# Reshaping a minibinder against a bacterial exonuclease

The binder covered a mixed surface on a bacterial exonuclease: an acidic pocket, a neighboring patch of aromatic and aliphatic side chains, and a rim rich in arginine. All structures and effects on binding were computed with a model, not measured.

Target sequence: MGRFVALDFETANLKRDSACQIALAVVEDNTVVETRERLIRPPSRQFTFTYVHGLTWRDVADADPFDAVWPEFEALLEGAEFIAAHNAGFDRSVLRACCERSGLEMPRTPFVCTVQMARQVWQLKRARLPDVCEALSIPLRNHHNAGADATACARIVIEARRTASPLEIRPLGSSRKRKRRSGAPRRRSRT

Starting binder, a four-helix design of 64 residues: NSEEEELLRLMLEFLREQGTEPEIRKIFAQADYSVKEQIAIIEHFVAKYLDMEEFMEFLREKMQ

Modelled complex:
């Protein structure tokens, strides 16, 4: 069975390096084995999205900055096949911007979007996180909290794998159909 | 400019259809945001919390 993680960020403002909360839900053998969540002190005190996630500068003023927080989460990526996120392009851009600001290397682990996955598997017309969770009877009690959202995202992937077995995982940014490899067979062993 | 104002109008229409215009209005009440800033706030909100594919489809249809 594979290992993957589900990631969620909340951001203080319009800047993609303004992460103020991060969470990872770790999945092993189709079981959420851990959800880890930290506040992050963003580079600026400006908060635009408090009405959405409830966080203010006061909540994060004493938190560690991204460069002190990220190594703990990067360690959880070890052995992960992919990073799932709901609207994964957003979370990938936040991670990239935060890593670039901090001089940290972006992980190579591919991103997978659970919005796209949910549309593919269940043909849902509306694929916002609460809509998908309602459709799948996944509890979502504290939506807009990074830990709650990351855990829900992980459960969407677990349900998708159960529903469409086998499920072809589509990394973000892969062109329409790269399922069939053209060209020579691989020379490298795979486990 | 008038192109940005028209875009903002369409974006607000999308949010109204999604039932999320009240949240955006509360954000806009926090400060005197320019048209460009309001557009950026909506794009951020859609990219994180809504469905970007649905949003782009909506805009494509309305701006043809």
């Amino acid at each position: 069975m594979g290992r993957f993680v589900a990631l969620d960020f909340e951001t203080a403002n319009l800047k993609r390096d303004s992460a103020c909360q991060i969470a990872l839900a770790v999945v092993e053998d189709n079981t959420v084995v851990e959800t880890r969540e930290r506040l992050i002190r963003p580079p600026s005190r400006q908060f635009t999205f408090t009405y959405v996630h409830g966080l203010t500068w006061r909540d994060v003023a004493d938190a560690d900055p991204f460069d002190a927080v990220w190594p703990e989460f990067e360690a959880l990526l070890e052995g992960a096949e992919f990073i799932a996120a709901h609207n994964a392009g957003f979370d990938r851009s936040v991670l990239r911007a935060c890593c670039e600001r901090s001089g940290l290397e972006m992980p190579r682990t591919p991103f997978v979007c659970t919005v796209q996955m949910a549309r593919q598997v269940w043909q849902l017309k509306r694929a916002r996180l609460p809509d998908v969770c309602e459709a799948l009877s996944i509890p979502l009690r504290n939506h807009h909290n990074a830990g709650a959202d990351a855990t829900a995202c992980a459960r969407i992937v677990i349900e998708a794998r159960r529903t469409a077995s086998p499920l072809e995982i589509r990394p973000l940014g892969s062109s329409r159909k790269r399922k069939r490899r053209s060209g020579a067979p691989r020379r490298r062993s795979r486990t | 400019n008038s192109e940005e104002e028209e875009l903002l109008r369409l974006m607000l229409e999308f949010l109204r259809e999604q039932g999320t215009e009240p949240e955006i209005r509360k954000i806009f009440a926090q400060a005197d945001y320019s048209v460009k800033e309001q557009i950026a706030i909506i794009e951020h909100f859609v990219a994180k919390y809504l469905d970007m594919e649905e949003f782009m489809e909506f805009l494509r249809e309305k701006m043809q």

## Round 1: E23V and E54R

Binder E23 had no steady contact, and E54 grazed target R119 and K125. The calculation favored the pair, which became the running best. V23 and binder I27 now rested against target Y51. Since R54 sat near the like-charged target R119, the added nonpolar contact seemed the likelier benefit.

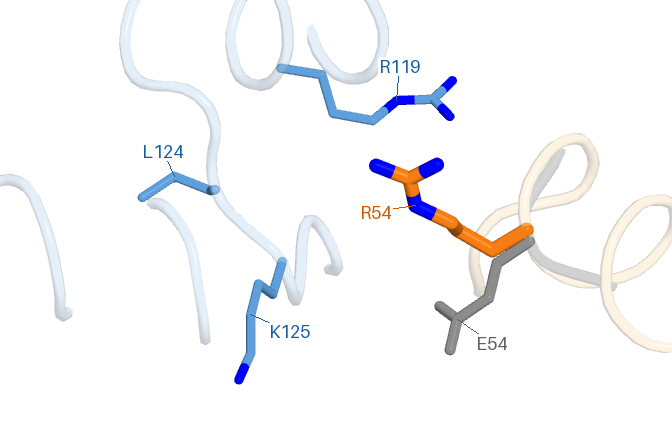
E54R beside R119, L124 and K125, with the old side chain gray, the new one orange and target residues blue. Here and below, any dashes link polar atoms that lie close in one sampled model; some don't hold up in repeat predictions, and the text doesn't count them.

## Round 2: I41K, D51E and R54Y

Binder I41 lay against target L14, T48 and F49, while D51 formed a salt bridge with target R119 and R54 sat nearby. These substitutions were predicted to diminish binding sharply. No reliable pose emerged, though burying a lysine in a nonpolar patch was a plausible cause.

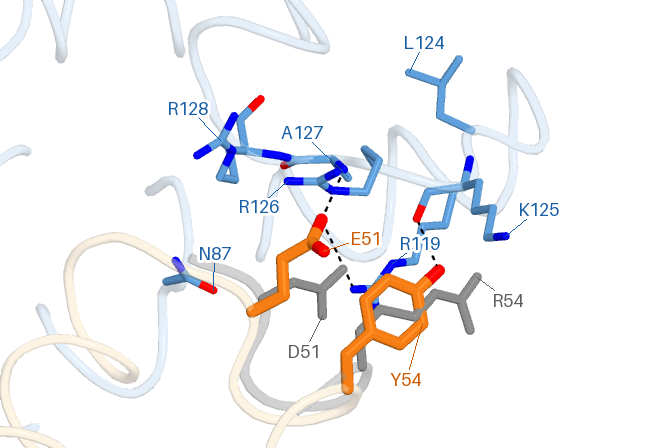
D51E and R54Y near target R119, K125 and R128.

## Round 3: V23E, Y49I and R54Y

Binder V23 touched target Y51, and R54 neighbored target R119. Binder Y49 hydrogen-bonded to target E10 and contacted V52 and H144. The variant was far inferior by the score. I49 kept only H144, E23 paired with target R128, and binder K48 traded target D91 for E10. New polar contacts apparently could not replace the lost ones.

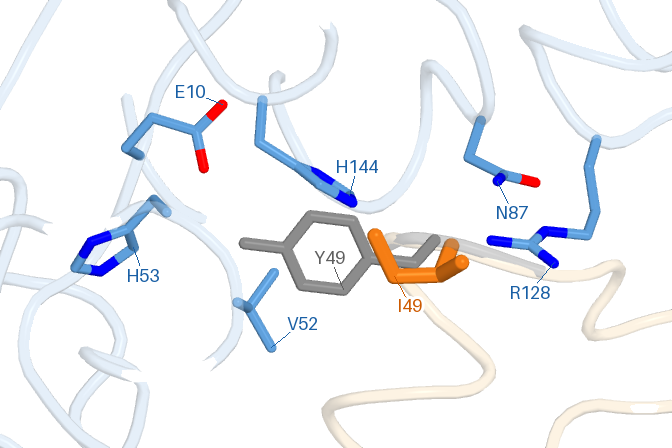
Y49I among target E10, V52 and H144.

## Round 4: D32N, Q38R and L50D

Binder D32 and Q38 had no steady partners; L50 leaned on target R128 and hydrogen-bonded through its backbone to target N87. Expected to enhance affinity, this set became the running best. D50 kept both contacts, N32 and R38 made none, and binder Q18 gained a backbone hydrogen bond to R128. Aspartate may suit the basic rim, but no substitution was isolated.

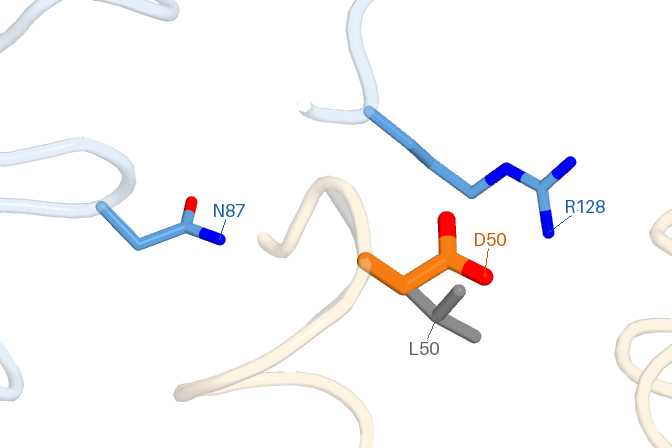
L50D beside target N87 and R128.

## Round 5: H44Q, A47D and K48E

Binder H44 hydrogen-bonded to target T11 amid L14, F49 and F90, and A47 made only glancing contacts. Binder K48 formed salt bridges with target D8 and D91. The calculation disfavored the trio. Q44 retained histidine's contacts and D47 paired with target R16, but E48 lost the lysine's bridges and approached target E10, suggesting repulsion.

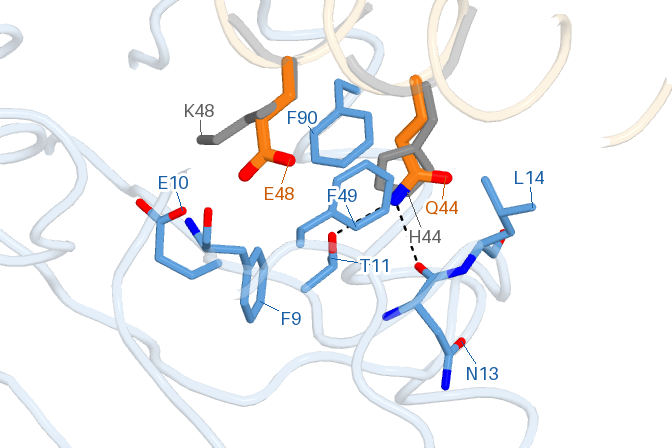
K48E and H44Q near target E10, T11 and F90.

## Round 6: V23D, A40L and A47R

Binder V23 contacted target Y51 and V52, A40 met target L14, and A47 brushed target R16. Together the substitutions were expected to hurt. D23 lost its partners, L40 hardly reached L14, and R47 faced the positive R16. Lost packing and repulsion may both have contributed.

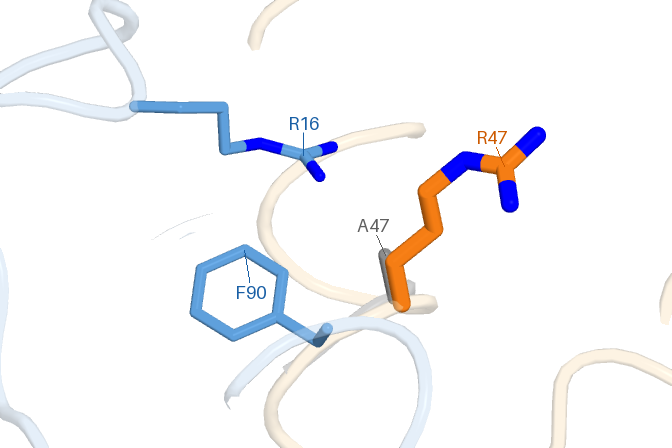
A47R beside target R16 and F90.

## Round 7: I27Q, I41W and H44V

Binder I27 touched target F49 and Y51, I41 occupied the patch around target L14, and H44 bonded to target T11. This combination was expected to reduce affinity. Q27 and W41 added hydrogen bonds to the target backbone, but Q27 left F49, V44 lost T11, and binder Q30 lost its bond to target T48. Those losses evidently outweighed the gains.

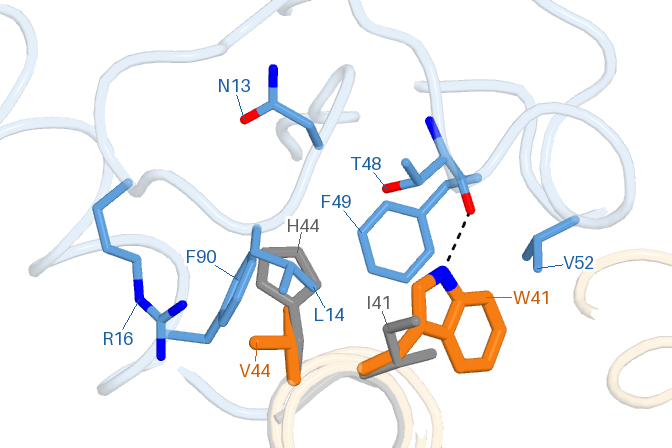
H44V and I41W near target L14, T48 and F49.

## Round 8: K48D and Y49W

Binder K48 engaged target D8 and D91, and Y49 bonded to target E10. The pair was strongly disfavored by the calculation. W49 preserved that bond and broadened its packing, whereas D48 sat near target D8 and E10. Acid facing acid was the likelier problem.

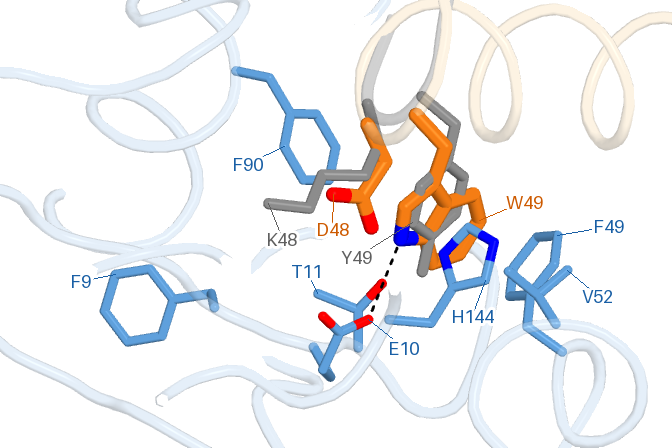
Y49W and K48D around target E10, V52 and H144.

## Round 9: I41D, D50E and E53N

Binder I41 covered target L14, T48 and F49, D50 met target N87 and R128, and E53 paired with target R119. Predicted binding fell steeply. The complex could not be placed with confidence; as in round 2, a charge at position 41 was a suspect.

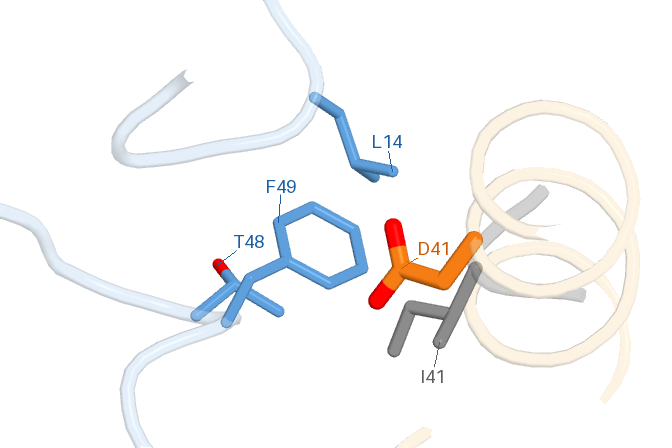
I41D, laid onto the earlier design's pose, beside target L14, T48 and F49.

## Round 10: A47P, K48R and R54E

Binder A47 and R54 only skimmed the target, while K48 bridged target D8 and D91. By the score, the result was greatly inferior. R48 paired with target D8 and E10 but lost D91, and P47 took over its backbone bond to target N87. E54 remained peripheral. Arginine may have fitted poorly, or proline may have distorted the helix.

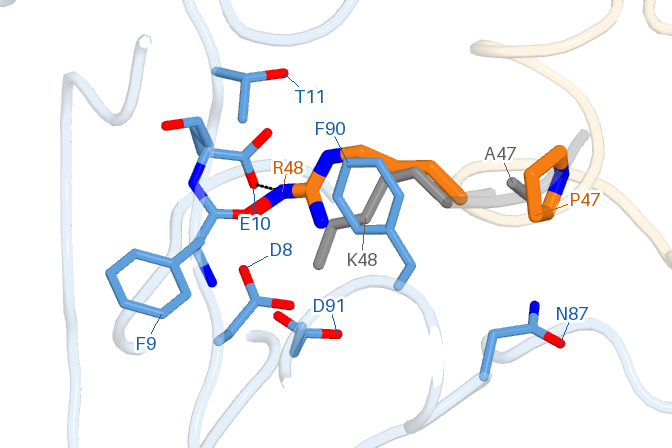
K48R and A47P near target D8, E10, N87 and D91.

## Round 11: V23L, F45I and D50N

Binder V23 touched target Y51 and V52, F45 touched V52, and D50 met target N87 and R128. The changes were predicted to diminish binding. L23 and N50 kept their predecessors' contacts, but I45 shifted to target F49, which binder I27 and I41 lost. The nonpolar patch probably fitted less well.

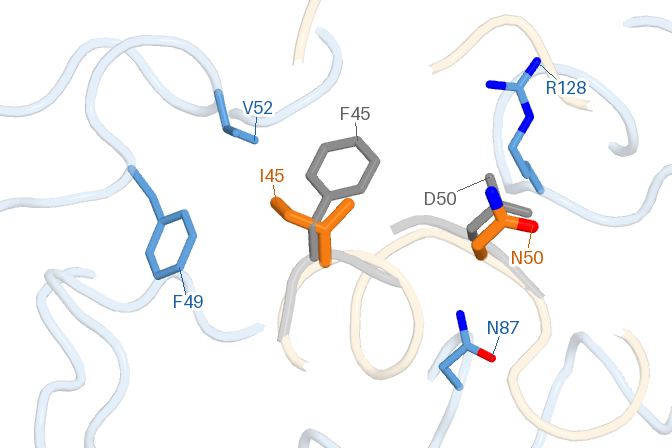
D50N and F45I with target F49, V52, N87 and R128.

## Round 12: H44T, D50L and R54E

Binder H44 bonded to target T11, D50 adjoined target R128, and R54 skimmed the rim. This design proved inferior by the score. T44 kept its packing but lost T11, while L50 and E54 changed no contacts. The missing bond or the removed charge at position 50 could explain it.

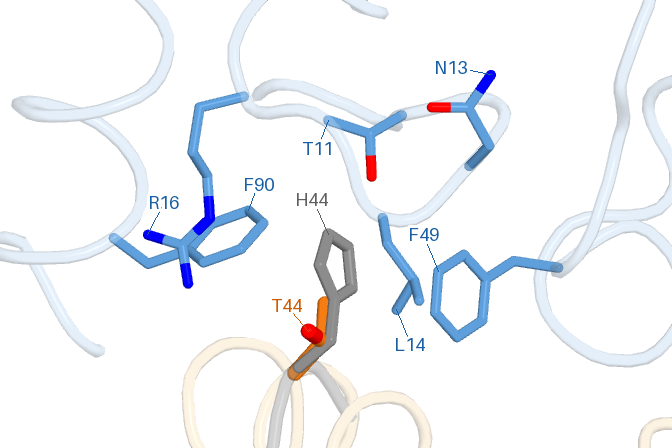
H44T among target T11, L14, F49 and F90.

## Round 13: E53S and R54E

Binder E53 formed a salt bridge with target R119, which R54 only grazed. The calculation was essentially indifferent. S53 gave up the bridge and E54 made no firm contact, suggesting that neither position mattered much, unless their effects canceled.

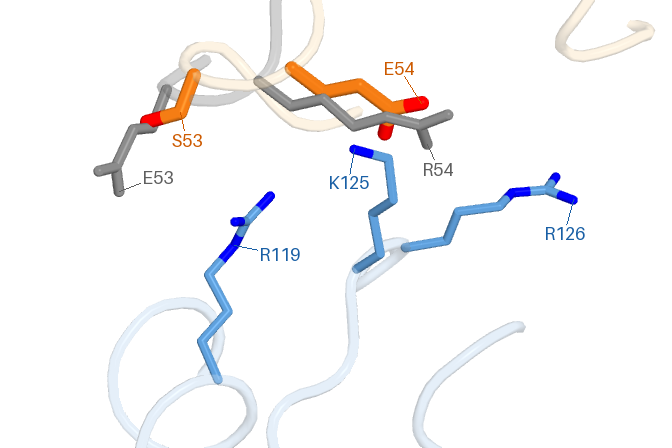
R54E and E53S near target R119, K125 and R126.

## Round 14: Q30F and K48I

Binder Q30 bonded to the backbone of target T48 and touched target Y51; K48 reached the acidic pocket. These substitutions were expected to hurt badly. F30 found no steady partner, and I48 retained only target F90. Leaving the pocket's acids unpaired was probably costly.

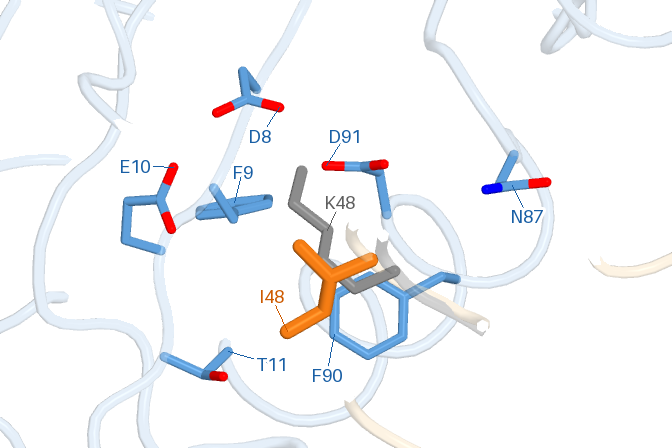
K48I near target D8, F90 and D91.

## Round 15: I27V, Y49F and D50E

Binder I27 contacted target F49 and Y51, Y49 bonded to target E10, and D50 lay against target R128. Affinity was expected to drop. Although E50 gained a salt bridge with R128, the shorter V27 hardly reached the target, and the new phenylalanine lacked the hydroxyl for E10. Either loss could have been responsible.

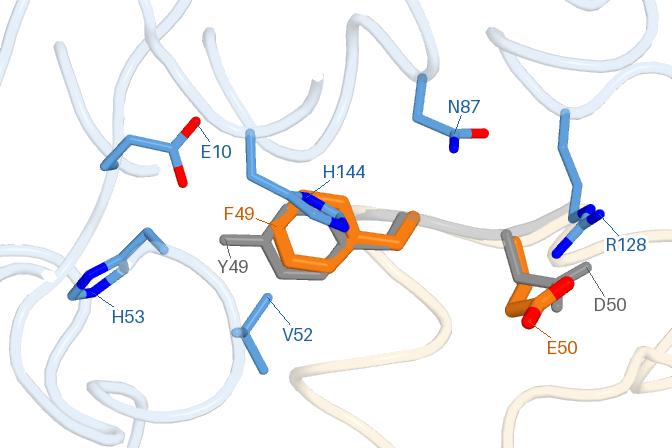
Y49F and D50E near target E10, H144 and R128.

## Round 16: Q18P and T20D

Binder Q18 made a backbone hydrogen bond to target R128, which T20 brushed. Predicted binding hardly changed, and the running best stood. P18 rested on target R126 and R128, D20 paired with R128, and binder F14 and E17 engaged R126. These contacts may have been too exposed to add much.

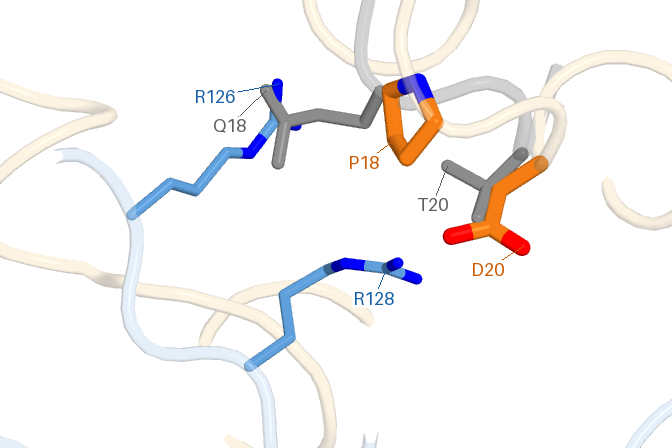
Q18P and T20D beside target R126 and R128.

## The best design and what the target wants

The round 4 design, carrying E23V, D32N, Q38R, L50D and E54R, was best overall. It was far superior to the start by the score, with a confidently predicted interface.

Final sequence: NSEEEELLRLMLEFLREQGTEPVIRKIFAQANYSVKERIAIIEHFVAKYDDMERFMEFLREKMQ

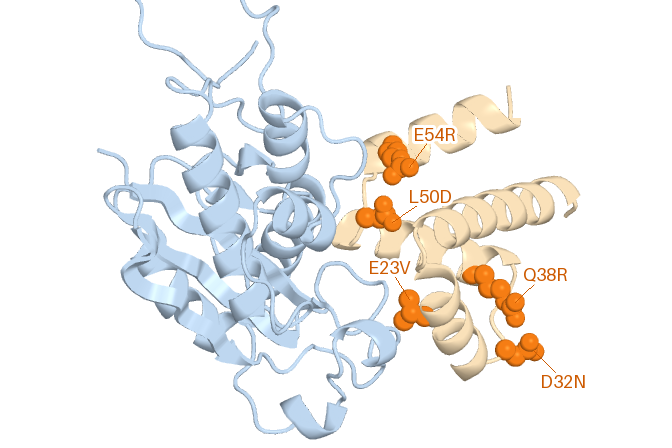
The final complex, with the target pale blue, the binder pale orange and side chains changed from the start as orange spheres.

Because substitutions came in groups, each positional lesson is an inference. The predictions favored lysine at binder position 48, paired with target D8 and D91; every variant replacing it fared worse, even with arginine. Beside it, they favored binder H44 and Y49, which combined packing with hydrogen bonds to target T11 and E10.

Across target L14, F49, Y51 and V52, the predictions favored nonpolar binder residues V23, I27, I41 and F45, with Q30 bonding to the target backbone. Binder D50 and D51 suited the basic rim, although gaining or losing salt bridges there often mattered little. The changes to avoid were charges at binder positions 23 and 41, acids at 48, and side chains at 44 and 49 that gave up their hydrogen bonds.